The target is a response regulator from the Terrabacteria group, annotated as a CheY-like receiver domain plus a winged-helix DNA-binding domain, though this sequence may cover only part of it. The binder is a nanobody, numbered sequentially along its chain.

Target: MTKPMKYRDLVRLLKNAGFVFAREGKGDHEVWEHPELSRPVILTQTREISPAVTRIALKAIEQLSKNA

Starting design: QVQLVESGGGSVQAGGSLRLSCAASGTTSIIDIVGWFRQAPGKEREGVAALVINNGRAYYADSVKGRFTVSLDNAKNTVYLQMNSLKPEDTALYYCAAVVPRGGGDDYPRETSYWGQGTQVTVSA

Folding the sequences together gives this model.
């Protein structure tokens, strides 16, 4: 079971993996894109990222290591 | 504040090469990532390449891998995109983005991106 993660910690992982903060989405959303992935990671602008969103983001990072 | 200026665009025949520049000025020491993006008419913007500044790792979209290379000249605060074996499908407005901390506390969202104005690349069949 994936625990929620702080925005700062998750963003640090995304940046280290090569994601770019590409734009703000509607409401409180941030769109993070990676050139090797077709689907972006979308975060809510909040101190803690929900377990569901955290899981999606971590799976995207894991996909990059499998593609290497 | 960070300002980005792209240059190096132009018109070339298919198979040709261009080198784009993304010159950064201002507080450039805080830039975490530089990304290259492109947008063709009638299409959504897409990421082309990304360079992680602190470790030098580069990533590329599948459509450009093997043809495009991103590099950094630290002395000039400039990131380059070398584009080889250009195809008509590469025709687009190319722009760079720099990801930086906006400031504030660790627990609140504080990332932002600065964008250049873009440079046009046109590849004729």
């Amino acid at each position: 079971m994936t625990k929620p993660m702080k925005y700062r910690d998750l963003v640090r992982l995304l940046k280290n993996a090569g994601f770019v903060f590409a734009r703000e989405g509607k409401g409180d959303h941030e769109v993070w894109e990676h050139p090797e992935l077709s689907r972006p990671v979308i975060l809510t602008q909040t101190r803690e990222i929900s377990p569901a969103v955290t899981r999606i983001a971590l799976k995207a990072i894991e996909q990059l290591s499998k593609n290497a | 504040q960070v300002q980005l200026v792209e240059s190096g665009g132009g018109s070339v025949q298919a198979g040709g090469s261009l080198r784009l520049s993304c010159a950064a000025s201002g507080t450039t020491s805080i830039i975490d990532i530089v990304g290259w993006f492109r947008q063709a008419p009638g299409k959504e913007r897409e990421g082309v390449a990304a360079l992680v500044i602190n470790n030098g790792r580069a990533y590329y979209a599948d459509s450009v891998k093997g043809r495009f290379t991103v590099s950094l000249d630290n002395a000039k605060n400039t990131v380059y995109l070398q584009m080889n074996s250009l195809k008509p499908e590469d025709t687009a407005l190319y722009y760079c983005a720099a990801v930086v901390p906006r400031g504030g506390g660790d627990d609140y969202p504080r990332e932002t991106s600065y964008w250049g104005q873009g440079t046009q690349v046109t590849v004729s069949a």

The nanobody begins with D32 and I33 of CDR1 against the target's helical K15. Its framework residue F37 and CDR3 residue V99 cover the target strand around V20, while Y59 of CDR2 rests on A17, G18, H34 and E36. Every structure and binding outcome here is predicted, not measured. Each mutant is built on the best design so far, the incumbent, and compared with it.

## Mutant 1: S113T

Q: The binder's S113, in CDR3, hydrogen bonds to the backbone of target F21. Should I expect S113T to leave binding intact, or change it?

A: Change it, for the better, the prediction says. Threonine keeps the hydrogen bond, and its branched side chain may hold the hydroxyl more steadily. Elsewhere, the binder's P109 gains target R47 and its Y59 leaves E36. This mutant becomes the incumbent.

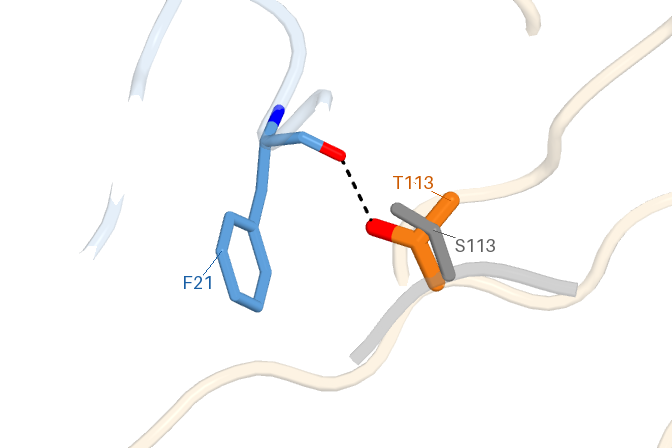
S113T beside target F21, with the old side chain gray, the new one orange and target residues blue. Only one of the repeated predictions is pictured each time, with dashes for its possible hydrogen bonds; the text goes by what most predictions agree on, which may be fewer bonds.

## Mutant 2: I33Q

Q: I33, in the binder's CDR1, leans on target K15. Does I33Q weaken binding?

A: Yes, predicted binding is far worse, with no reliable placement of the nanobody. Lysine has a greasy stem beneath its charged tip, and a flexible, polar glutamine probably suits that surface less well than isoleucine.

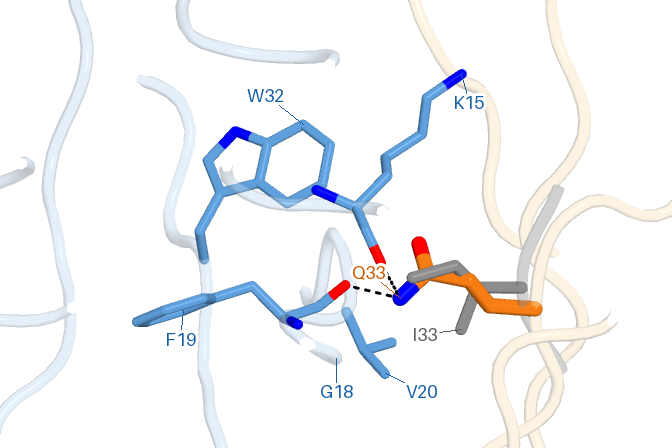
I33Q with target K15, G18, F19, V20 and W32.

## Mutant 3: V99I

Q: The binder's V99, in CDR3, sits against target V20, F21 and W32. How does V99I alter recognition?

A: Modelled recognition worsens sharply, and no convincing complex emerges. Isoleucine is just as suited to a hydrophobic patch, so the likely trouble is space: even one more carbon may be too much.

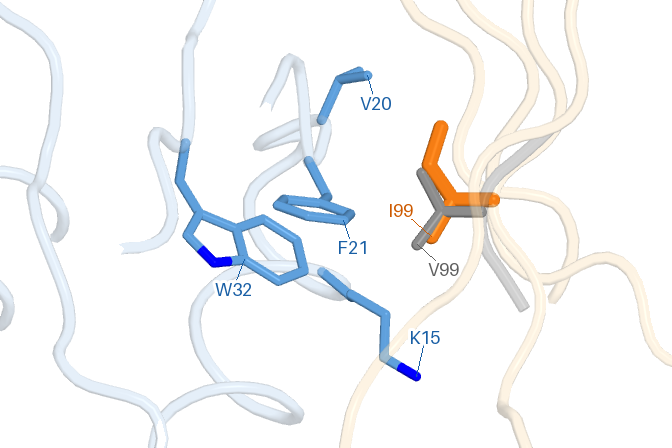
V99I among target K15, V20, F21 and W32.

## Mutant 4: I33Y

Q: Back in CDR1, is I33Y harmful or helpful where the binder's isoleucine meets target K15?

A: Very harmful, by prediction, leaving the binding mode uncertain. Aromatic rings can pair well with lysine, but this one is probably too bulky for the site.

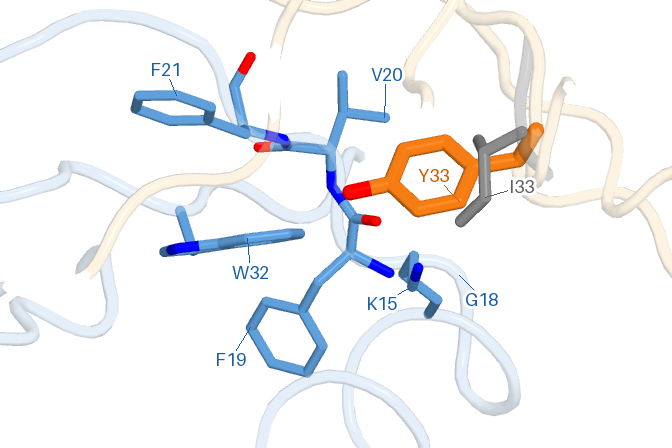
I33Y laid onto the earlier design's pose, near target K15, V20, F21 and W32.

## Mutant 5: G35H

Q: G35, in the binder's CDR1, only grazes target V20. Should I expect G35H to leave binding intact, or change it?

A: Change it, much for the worse: the model no longer settles on a bound arrangement. A glycine with little contact can look like spare room, but its lack of a side chain may be what lets the surfaces approach.

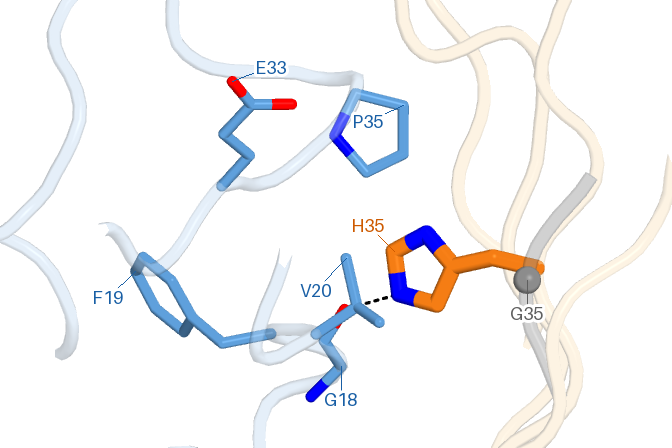
G35H near target G18, F19, V20, E33 and P35.

## Mutant 6: I33V

Q: Does I33V, which shortens the CDR1 side chain resting on target K15, weaken binding?

A: No, it is predicted to strengthen it. Valine still lies against K15, so the contacts alone do not explain the gain. It keeps isoleucine's branched, hydrophobic character and may simply fit more comfortably. The incumbent now carries S113T+I33V.

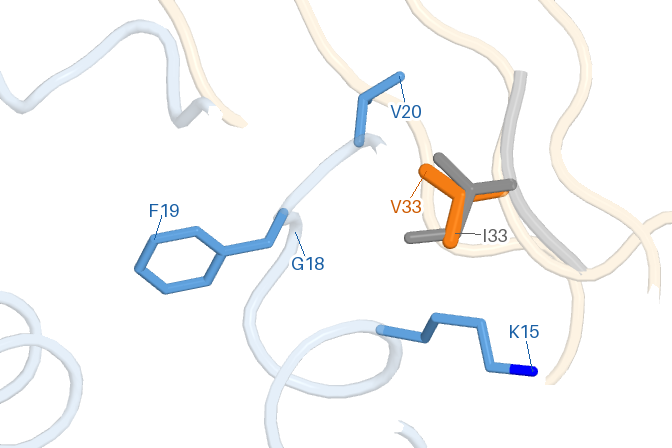
I33V beside target K15, G18, F19 and V20.

## Mutant 7: T113R

Q: The binder's T113 hydrogen bonds to the backbone of target F21. How does T113R alter recognition?

A: Computed recognition worsens. Arginine spreads over target F21, A22 and R23, but the hydrogen bond is gone. The binder's E111 gains F21, while its R45 loses a hydrogen bond to the A22 backbone. The added packing probably cannot repay the missing hydroxyl, and a positive charge near R23 may cost something too.

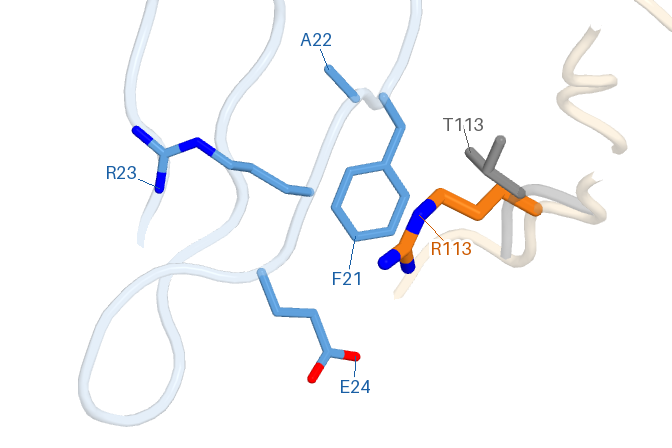
T113R alongside target F21, A22, R23 and E24.

## Mutant 8: T113L

Q: Is T113L harmful or helpful at that same CDR3 link to the backbone of target F21?

A: Harmful, and the predicted damage is large, with no dependable bound structure. Leucine adds bulk and cannot hydrogen bond through its side chain. Taken with serine, threonine and arginine, it suggests this strand edge prefers a small partner with a hydroxyl.

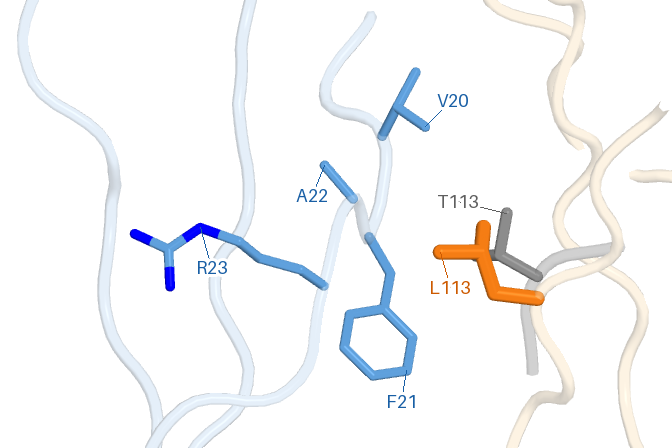
T113L laid onto the earlier design's pose, by target V20, F21, A22 and R23.

## Mutant 9: E111G

Q: The binder's E111, in CDR3, touches target Y7, V11 and W32, with a backbone hydrogen bond to Y7 and a salt bridge to K15. Should I expect E111G to leave binding intact, or change it?

A: Change it, for the better, according to the model. Glycine makes no lasting contact itself, but the interface shifts. The binder's V33, F37 and Y59 gain target G18, E33 and L64, respectively. Its F37 and R45 let go of target A22, and its A61 leaves P35.

Perhaps burying a charge against hydrophobic residues cost more than the salt bridge earned, or glycine lets CDR3 settle differently. The incumbent becomes S113T+I33V+E111G.

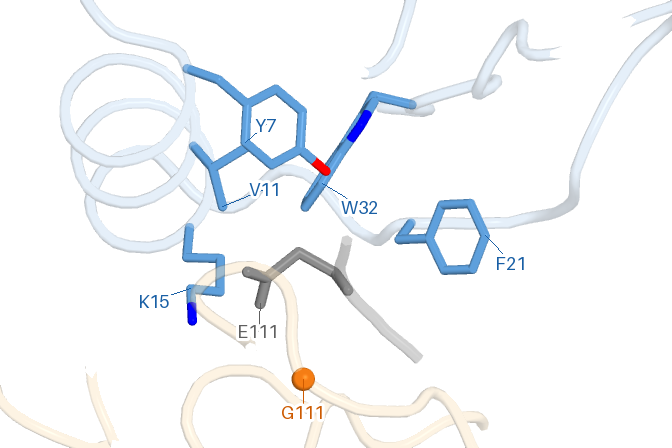
E111G with target Y7, V11, K15, F21 and W32.

## Mutant 10: D32T

Q: D32, in the binder's CDR1, lies against target K15 and forms a salt bridge with it. Does D32T weaken binding?

A: Yes, severely in the prediction, which finds no trustworthy docking. Threonine is similar in size but neutral. With E111 already gone, this probably leaves K15 without an acidic partner on the binder.

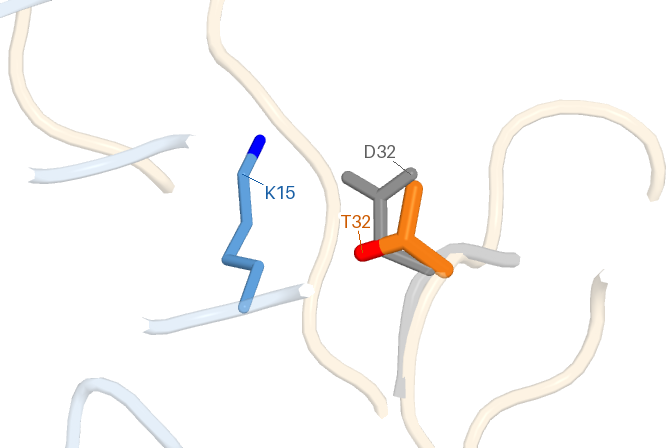
D32T laid onto the earlier design's pose, next to target K15.

## Mutant 11: G35N

Q: How does G35N alter recognition, at the CDR1 glycine that just brushes target V20?

A: Predicted recognition is far worse, and the nanobody's position becomes unclear. Asparagine is smaller than histidine yet fares badly too. There may be little room for a side chain here, particularly a polar one beside a valine.

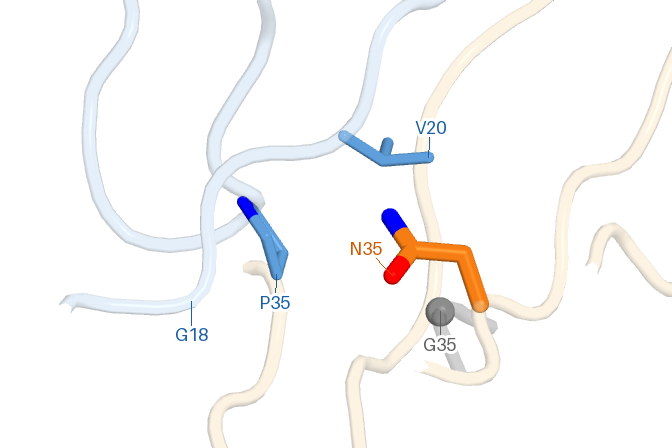
G35N near target G18, V20 and P35.

## Mutant 12: D32G

Q: Is D32G harmful or helpful, given the binder aspartate's packing and salt bridge with target K15?

A: Strongly harmful in the model, with no well-defined complex. Threonine and glycine differ greatly in shape, but both remove the negative charge, which points to the salt bridge as the likely loss.

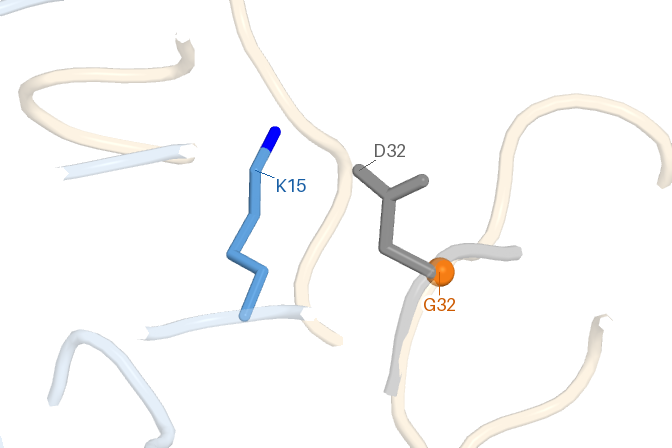
D32G laid onto the earlier design's pose, facing target K15.

## Mutant 13: P109N

Q: The binder's P109, in CDR3, rests on target Y7 and R8 and has a backbone hydrogen bond to K15. Should I expect P109N to leave binding intact, or change it?

A: Change it, greatly for the worse; the prediction cannot place the binder with confidence. Proline both stiffens a loop and offers a nonpolar ring to pack with tyrosine. Asparagine probably gives up both benefits.

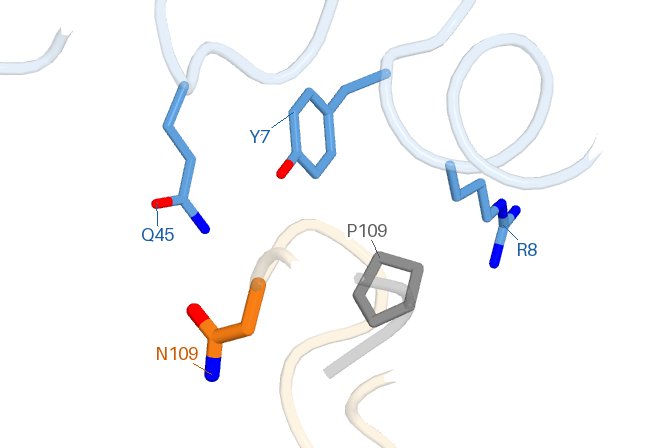
P109N laid onto the earlier design's pose, with target Y7, R8 and Q45.

## Mutant 14: V33R

Q: The binder's V33 now nestles against target K15 and G18. Does V33R weaken binding?

A: Yes, computed binding falls a long way, and no credible pose remains. Arginine would bring a long, positive side chain up to a lysine. Like glutamine and tyrosine, it is also larger and more polar than this site seems to accept.

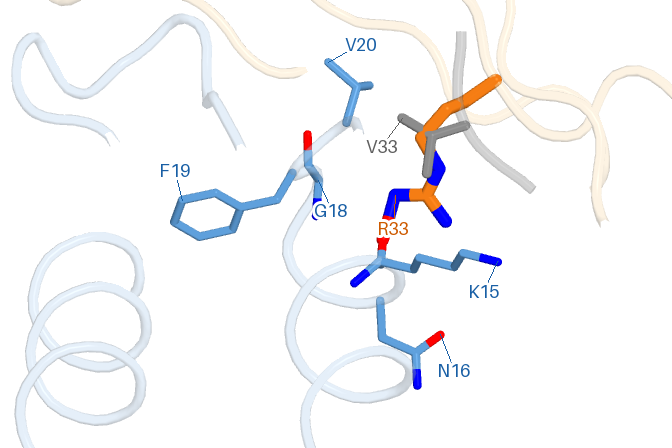
V33R among target K15, N16, G18, F19 and V20.

## Mutant 15: N54G

Q: N54, in the binder's CDR2, hydrogen bonds to target N16. How does N54G alter recognition?

A: Predicted recognition is essentially unchanged. Glycine has no steady contact with the target, so the hydrogen bond seems to add little, perhaps because water can satisfy both asparagines about as well. With no clear gain, the incumbent keeps N54.

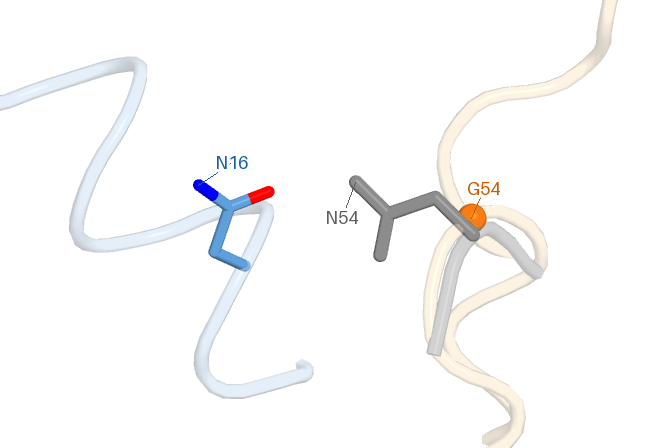
N54G beside target N16.

## Mutant 16: R110M

Q: The binder's R110, in CDR3, lies against target F21 and W32 and forms salt bridges with E24 and E30. Is R110M harmful or helpful?

A: Harmful by a wide margin in the prediction, which yields no secure binding mode. Methionine could mimic arginine's stem against the aromatic rings, but it has no charge to offer the glutamates. That is the likely shortfall.

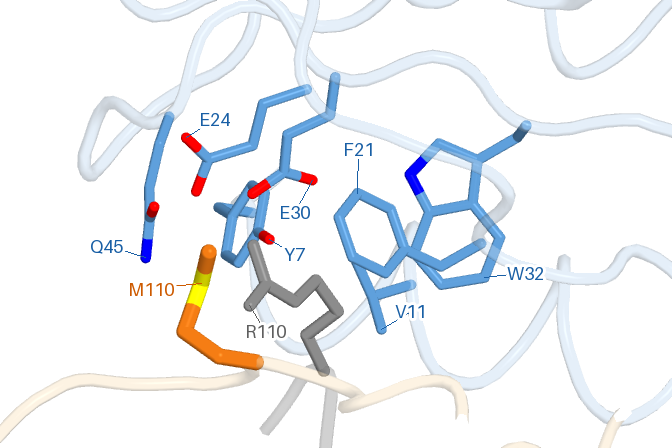
R110M laid onto the earlier design's pose, with target F21, E24, E30 and W32 among its surroundings.

## What this target wants

The best design is S113T+I33V+E111G. Its predicted binding is far better than the start's, and its interface is modelled with confidence.

Final design: QVQLVESGGGSVQAGGSLRLSCAASGTTSIIDVVGWFRQAPGKEREGVAALVINNGRAYYADSVKGRFTVSLDNAKNTVYLQMNSLKPEDTALYYCAAVVPRGGGDDYPRGTTYWGQGTQVTVSA

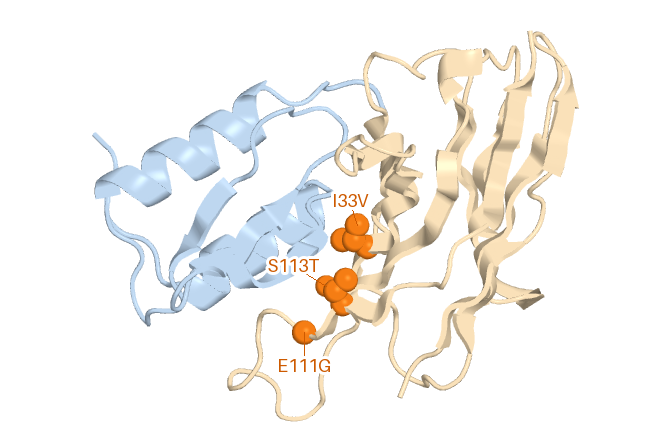
The final complex, with the target pale blue, the binder pale orange and side chains that differ from the start as orange spheres.

Around the target's K15, the predictions favor an aspartate at binder position 32 and a compact hydrophobic residue at 33, valine over isoleucine. Along the target's V20 and F21, they favor small side chains on the binder: glycine at 35, valine at 99, and threonine at 113 to hydrogen bond with the strand's backbone.

In CDR3, they favor proline at 109 against target Y7 and R8, and arginine at 110, which suits both the aromatic F21 and W32 and the acidic E24 and E30. At 111 they prefer glycine to glutamate, despite the salt bridge given up. The binder's N54 appears dispensable. Its F37, R45 and Y59 also meet the target, but were never varied.

The changes to avoid, on these predictions, are added bulk at binder positions 33, 35, 99 and 113, loss of charge at 32 or 110, and loss of the proline ring at 109.